# Mutations in a minibinder against a DUF306 domain-containing protein

The target is a DUF306 domain-containing protein from Bacteroidota.

Target sequence: MNRLMLLLLVAVGSLTACTTMKPGSIGNGGLSQLGGTWELNYISGPRIAFNGLYPGKKPFIKFDIADKRFSGNTSCNSFSGQLVADDTTINFTQPFVMTKMACPGEGETIFVEMLKKASTYAITSDSTLNFMMGDIAIMRFHKK

Starting binder sequence: PPPDDFVVDGSDDYDYDLDTYRDGDYVYADVYLRKKGTDEWAYFTAWYDYDNPDEMYLKLIRRR

Structure prediction before any mutation:
């Protein structure tokens, strides 16, 4: 009896997470929609306007779902790493490789720091990608 | 000017070694990661076109 109740509690937890998703929150399917190139247009952090952080090139990230890798540019340095994601979660805390160029301002540091804080993602309209930390959207991208 | 070297970011839980070289139009890094306190390791090659540094490629070669 106790073992069956433990198994049901674990299963209910998993099902509850799946059943709380809205159609618009994931778009047409998480991982399959994540592929492509996404340009940053919002980032949470210091009280610096977005165009102050990224006055020239905007950061972007590209996902290759088939090869399970990501690549992109912080506005300054290029980067690449292995993609750790499923239909709802994403994780950038594994090491990744970057070019080594000196960068003016805080844009790169904030971009990399916020990537590592992301735990889930949602895609709406096939064109807007949000990274969340808990219930808070911390980064937003537009599909290129 | 384009960059000509690499770093590994987010390596607090890993030891890493980089061997960076240029061959023709490309800049390469052979990247060796080992998770601290374990026998887990990974070997990657990363590269970019020197004239188009905005896109970096990565390939996992072997892992344990």
């Amino acid at each position: 009896m106790n073992r069956l109740m433990l198994l049901l509690l674990v299963a209910v937890g998993s099902l509850t997470a799946c059943t709380t998703m809205k159609p618009g929150s994931i778009g047409n399917g998480g991982l399959s929609q994540l592929g492509g190139t996404w340009e940053l247009n919002y980032i949470s952090g210091p009280r610096i306007a977005f165009n102050g952080l990224y006055p020239g090139k905007k950061p972007f990230i590209k996902f290759d779902i088939a090869d399970k890798r990501f690549s992109g540019n912080t506005s300054c340095n290029s980067f690449s790493g292995q993609l750790v994601a499923d239909d709802t979660t994403i994780n950038f805390t594994q090491p990744f490789v970057m070019t080594k160029m000196a960068c003016p301002g805080e844009g790169e540091t904030i971009f990399v720091e916020m990537l590592k804080k992301a735990s889930t993602y949602a895609i709406t309209s096939d064109s807007t990608l949000n990274f969340m930390m808990g219930d808070i959207a911390i980064m937003r991208f537009h599909k290129k | 000017p384009p960059p000509d070297d690499f770093v590994v970011d987010g390596s607090d839980d890993y030891d890493y070694d980089l061997d960076t070289y240029r061959d023709g139009d490309y800049v390469y890094a052979d990247v060796y990661l080992r998770k601290k306190g374990t026998d887990e390791w990974a070997y990657f090659t990363a590269w970019y076109d020197y004239d188009n540094p905005d896109e970096m490629y990565l390939k996992l070669i072997r892992r344990r």

All structures and binding effects here are computed rather than measured, and may be mistaken.

## S11T and Y57Q

The mutant carrying S11T and Y57Q is expected to be a stronger binder than the starting design. In a binder loop, Thr11 only grazes target Pro95, as serine did. On strand 5, Gln57 keeps tyrosine's faint contact with target Ser80 and also brushes Arg69, while binder Val31 loses contact with target Val97. These small shifts do not explain the gain or show which mutation supplies it. Both enter the parent sequence.

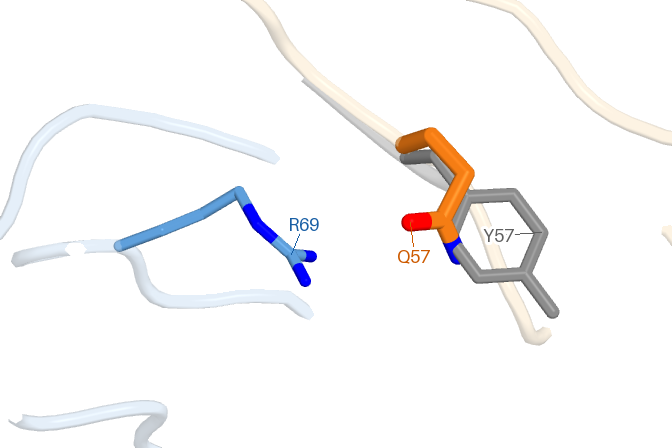
Y57Q beside target Arg69, with the old side chain in gray, the new one in orange and target residues in blue. These views use one predicted model apiece and draw its polar contacts as dashes; the text counts only contacts that most of the models share.

## L33R

L33R, on strand 3, is expected to give a weaker binder than the parent sequence. Leu33 rests against target Pro95, whereas arginine gives up that contact to hydrogen-bond with target Gln94. Binder Tyr14 loses its own bond to Gln94, so the mutant seems to sacrifice a nonpolar contact merely to exchange hydrogen-bond partners. Leu33 stays.

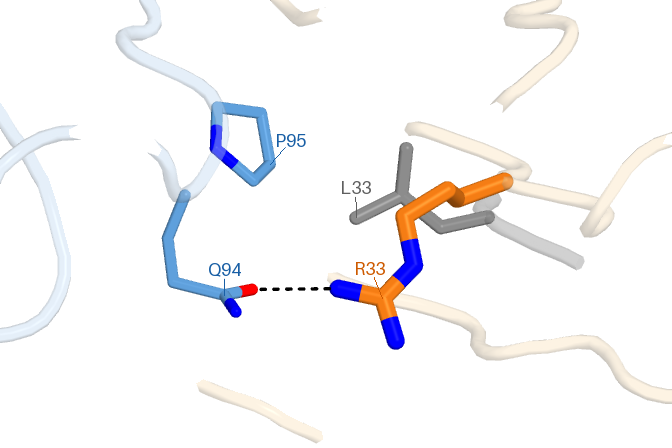
L33R with target Gln94 and Pro95.

## L33I

With L33I, the prediction is a weaker binder. Isoleucine still meets target Pro95, but the surrounding contacts rearrange: binder Tyr16 and Val31 gain target Pro95 and Val97, respectively, while binder Tyr14 loses its hydrogen bond to target Gln94 and binder Ala46 leaves Val97. Side-chain shape probably matters here as well as hydrophobicity, since isoleucine branches closer to the backbone. The mutation is dropped.

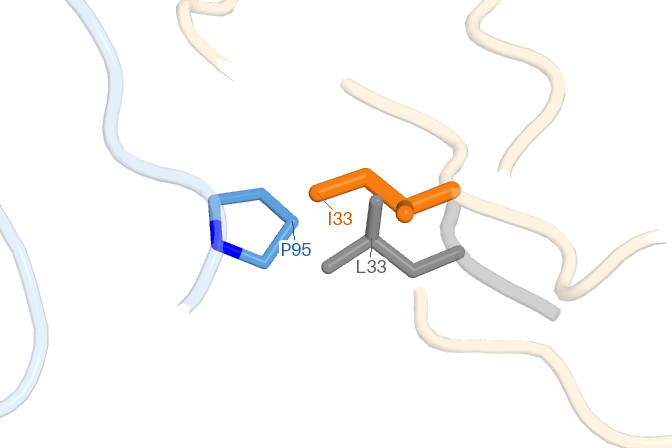
L33I next to target Pro95.

## D54Y

The loop mutant D54Y is expected to bind more weakly than the parent sequence. Binder Asp54 forms a salt bridge with target Lys57 and hydrogen bonds with Asn73 and Ser78. Tyrosine only skims these residues and the target's Phe60 and Gly72. A compact carboxylate appears to suit this polar patch better than a large neutral ring, and Asp54 is retained.

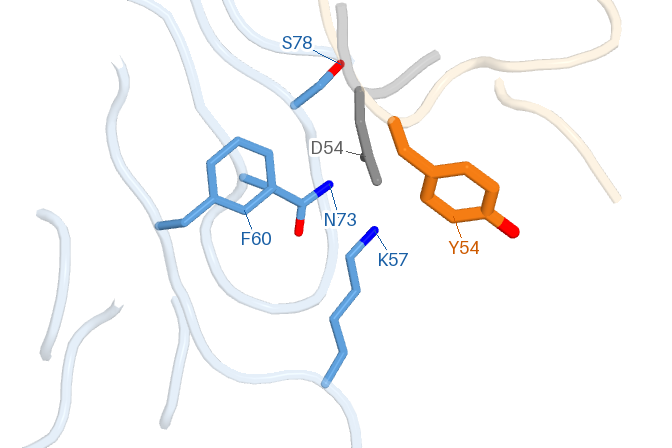
D54Y among target Lys57, Phe60, Asn73 and Ser78.

## M56Y

A much weaker binder is expected from M56Y, in the same loop. Met56 lies across two stretches of the target, Ser78 to Ser80 and Val97 to Thr99. The mutant cannot be placed reliably on the target, so its contacts are unknown. Flexible methionine plausibly fits a space that cannot take a rigid aromatic ring. The parent sequence is unchanged.

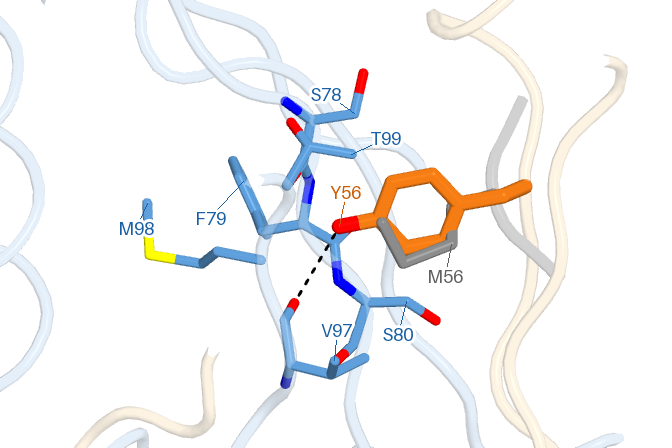
M56Y with target Ser78, Phe79, Ser80, Val97, Met98 and Thr99.

## D9V

D9V, on strand 1, is expected to make a stronger binder. Valine preserves the backbone hydrogen bond and the packing with target Phe96, loses aspartate's salt bridge to target Lys116, and adds contact with Met98. The gain comes despite losses elsewhere, including the hydrogen bond from binder Tyr14 to target Gln94. A nonpolar residue that favors β-strands probably suits this hydrophobic pairing better than a charged one. Val9 joins the parent sequence.

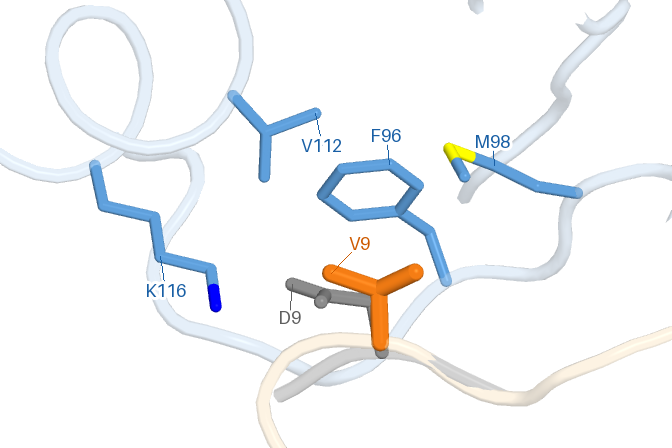
D9V with target Phe96, Met98, Val112 and Lys116.

## Q57Y

Restoring the original tyrosine through Q57Y is expected to weaken binding. In the current parent sequence, Gln57 hydrogen-bonds to target Arg69, whereas tyrosine makes only glancing contact with target Ser80. Binder Asp54 also loses a hydrogen bond to target Ser78 and packing against Phe60 and Asn73. This suggests that glutamine contributed to the earlier double mutant's gain, and Gln57 is kept.

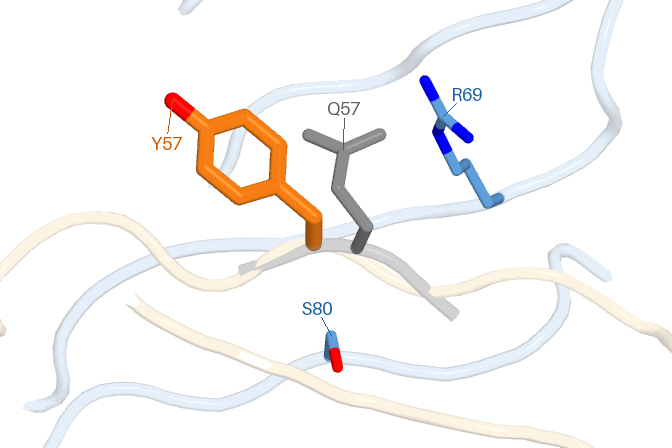
Q57Y near target Arg69 and Ser80.

## F44N

The strand 4 mutant F44N is expected to be a much weaker binder. Neither side chain touches the target consistently, so direct contacts do not explain the result. Phenylalanine may instead support the binder's own fold, which would fit the changes farther away, where binder Asp54 loses a hydrogen bond to target Ser78. Phe44 remains.

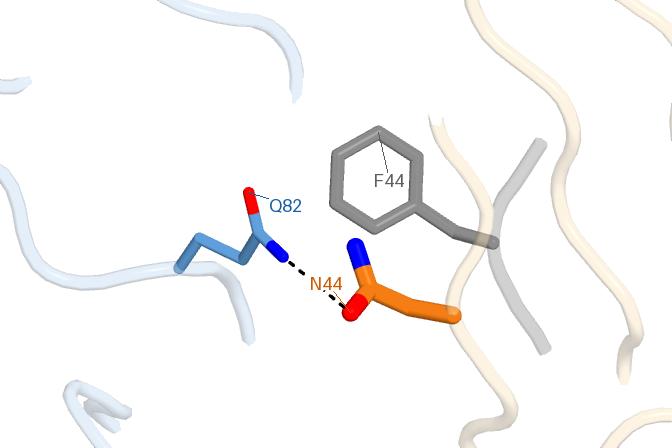
F44N shown with target Gln82.

## G10D and Y14F

Together, G10D in a loop and Y14F on strand 2 are expected to yield a weaker binder. Asp10 settles against target Thr93 and Lys116, which glycine hardly reaches, and Phe14 keeps tyrosine's contact with target Pro95. However, binder Pro3 and Val7 lose their respective contacts with target Thr99 and Lys100. The cost could lie in losing glycine's flexibility or tyrosine's hydroxyl, and neither mutation is carried forward.

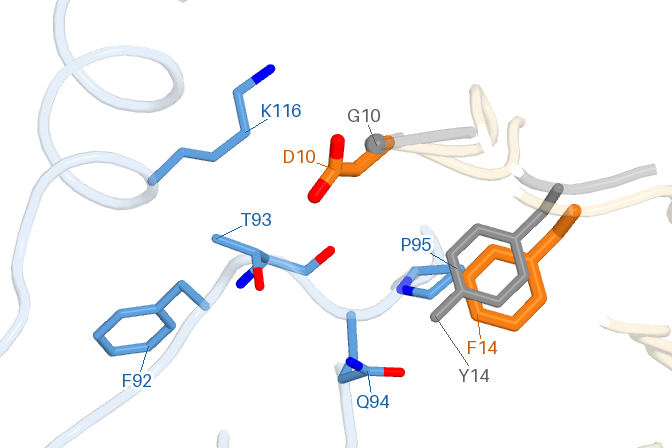
G10D and Y14F with target Phe92, Thr93, Gln94, Pro95 and Lys116.

## F6M

For F6M, on strand 1, the expectation is a stronger binder. Phe6 contacts target Val97, and methionine reaches both Val97 and Met98. Its flexible, nonpolar chain may follow the surface of this target strand more closely than a flat ring can. Met6 becomes part of the parent sequence.

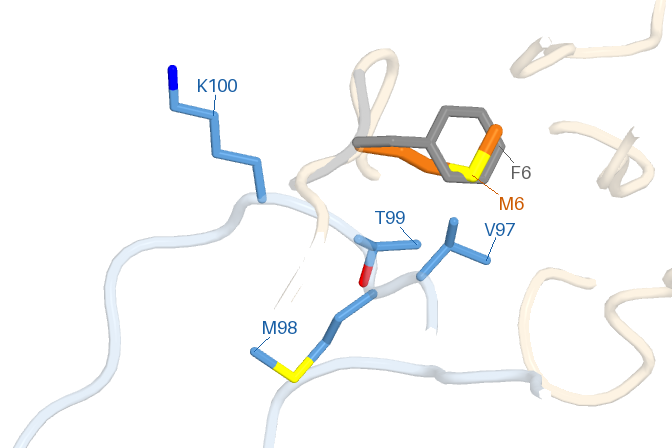
F6M alongside target Val97, Met98, Thr99 and Lys100.

## V8W

V8W, also on strand 1, is expected to produce a much weaker binder. Val8 lightly touches target Pro95, Phe96 and Val97, and tryptophan presses more fully against them. Elsewhere, binder Met56 loses contact with target Ser78, and binder Leu58 with target Arg69. The bulky ring may gain its local contacts at the expense of the fit across the interface. Val8 is retained.

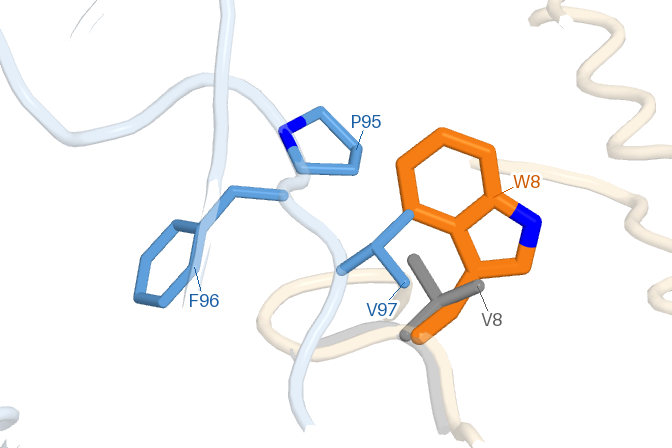
V8W with target Pro95, Phe96 and Val97.

## L58Y

On strand 5, L58Y is expected to leave the binder weaker. Leu58 lies against target Arg69, Ser80, Gly81 and Gln82. Tyrosine loses the Ser80 contact, although binder Gln57 gains a backbone hydrogen bond to that residue. Leucine's size and shape probably match the surface around target Gly81 better, and the mutation is not adopted.

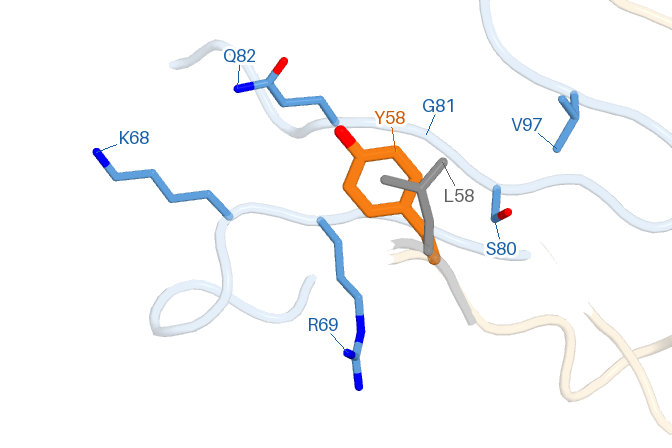
L58Y with target Lys68, Arg69, Ser80, Gly81, Gln82 and Val97.

## L33Q

The L33Q mutant is expected to bind far more weakly than the parent sequence. Glutamine loses leucine's contact with target Pro95 and finds no lasting replacement. The binder shifts on the target, and its Asp5 loses both packing and a backbone hydrogen bond with target Lys100. Taken with the arginine and isoleucine mutants, this suggests that leucine's particular nonpolar shape helps seat the binder. Leu33 stays.

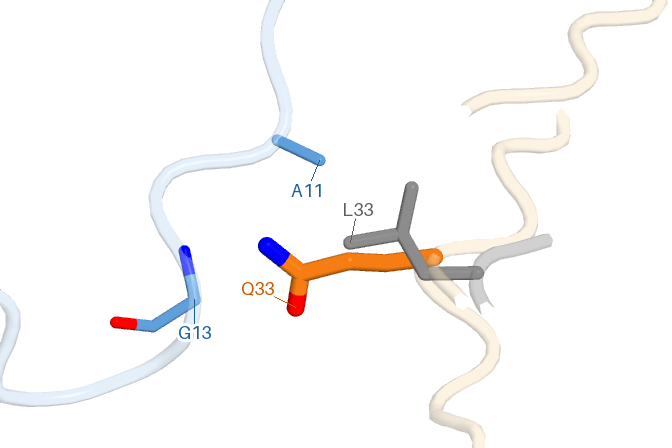
L33Q, with the old binder laid onto the new pose and target Ala11 and Gly13 drawn.

## Q57Y in the Met6 background

Made again with Met6 present, Q57Y is expected to give a much weaker binder. Here Gln57 only brushes target Arg69 and Ser80, while Tyr57 forms a backbone hydrogen bond to Ser80. Amid other rearrangements, binder Asp5 loses its backbone bond to target Lys100, and binder Asp54 again loses contact with target Phe60. The penalty in both backgrounds may therefore be partly indirect. The parent sequence keeps Gln57.

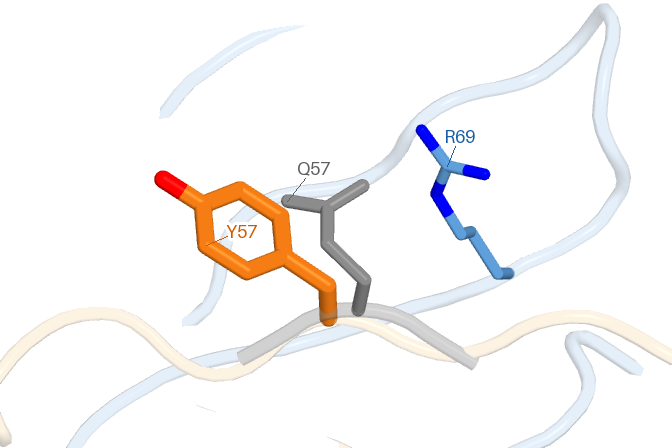
Q57Y beside target Arg69.

## M6V and L58H

Combining M6V with L58H is expected to weaken binding greatly. Val6 holds on to target Val97 but lacks methionine's contact with Met98. His58 keeps leucine's contacts and adds hydrogen bonds with target Arg69, Ser80, Gly81 and Gln82. These bonds may not repay the cost of burying a polar ring, but the shorter side chain at binder position 6 could also be responsible. Both mutations are discarded.

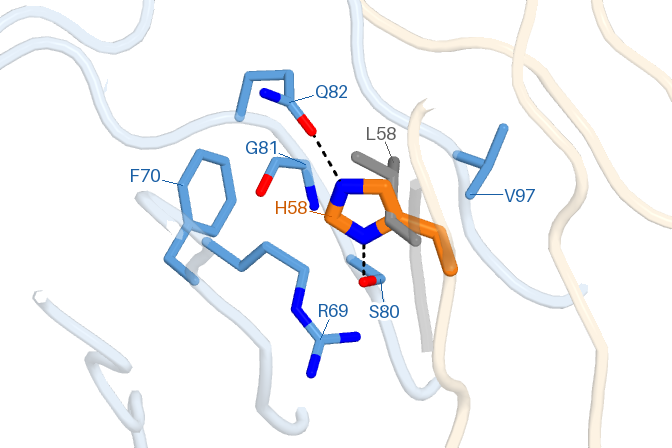
L58H among target Arg69, Phe70, Ser80, Gly81, Gln82 and Val97.

## V9L and L58Q

The mutant with V9L and L58Q is expected to be a much weaker binder. Leu9 reproduces valine's backbone bond to target Phe96 and its contacts with Phe96 and Met98. Gln58 adds hydrogen bonds with target Arg69, Ser80 and Gly81 but loses leucine's contact with Gln82. A preference for leucine at binder position 58 would fit all the variants tried there, though V9L may share the blame. Neither mutation is kept.

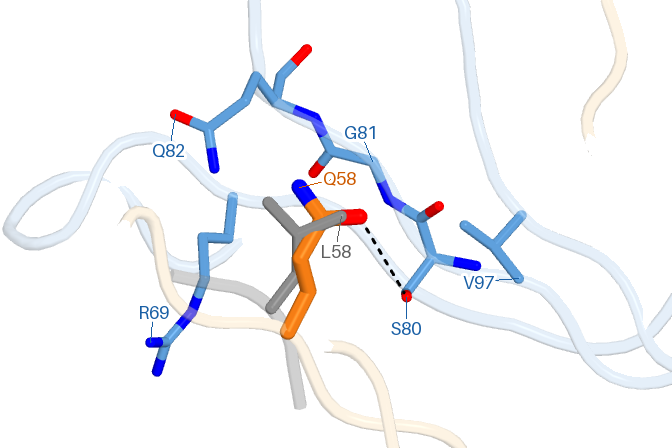
L58Q with target Arg69, Ser80, Gly81, Gln82 and Val97.

## The final design: F6M, D9V, S11T and Y57Q

The best design carries F6M, D9V, S11T and Y57Q. It is expected to be a much stronger binder than the starting design, and its interface is predicted with confidence.

Final binder sequence: PPPDDMVVVGTDDYDYDLDTYRDGDYVYADVYLRKKGTDEWAYFTAWYDYDNPDEMQLKLIRRR

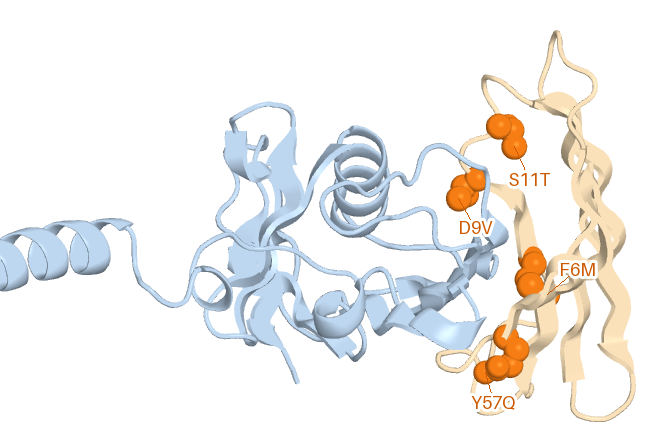
The final complex, with the target in pale blue, the binder in pale orange and side chains that differ from the start as orange spheres.

The predictions favor a binder whose Asp5, Val7 and Val9 pair through backbone hydrogen bonds with target Lys100, Met98 and Phe96. Along this stretch they prefer moderately sized nonpolar side chains, notably Met6 and Val9, which both reach target Met98. They also favor binder Leu33 against target Pro95, flexible binder Met56 over target Ser78 to Ser80, and binder Leu58 around target Gly81. The preferred polar residues on the binder are Asp54, facing target Lys57, Asn73 and Ser78, and Gln57, near target Arg69.

The predictions argue against bulky aromatic replacements at binder positions 8, 54, 56, 57 and 58, and against polar replacements for Leu33 or Phe44, even though the latter makes no consistent target contact. Overall, they favor preserving the fit of the whole interface over adding contacts or hydrogen bonds at one position.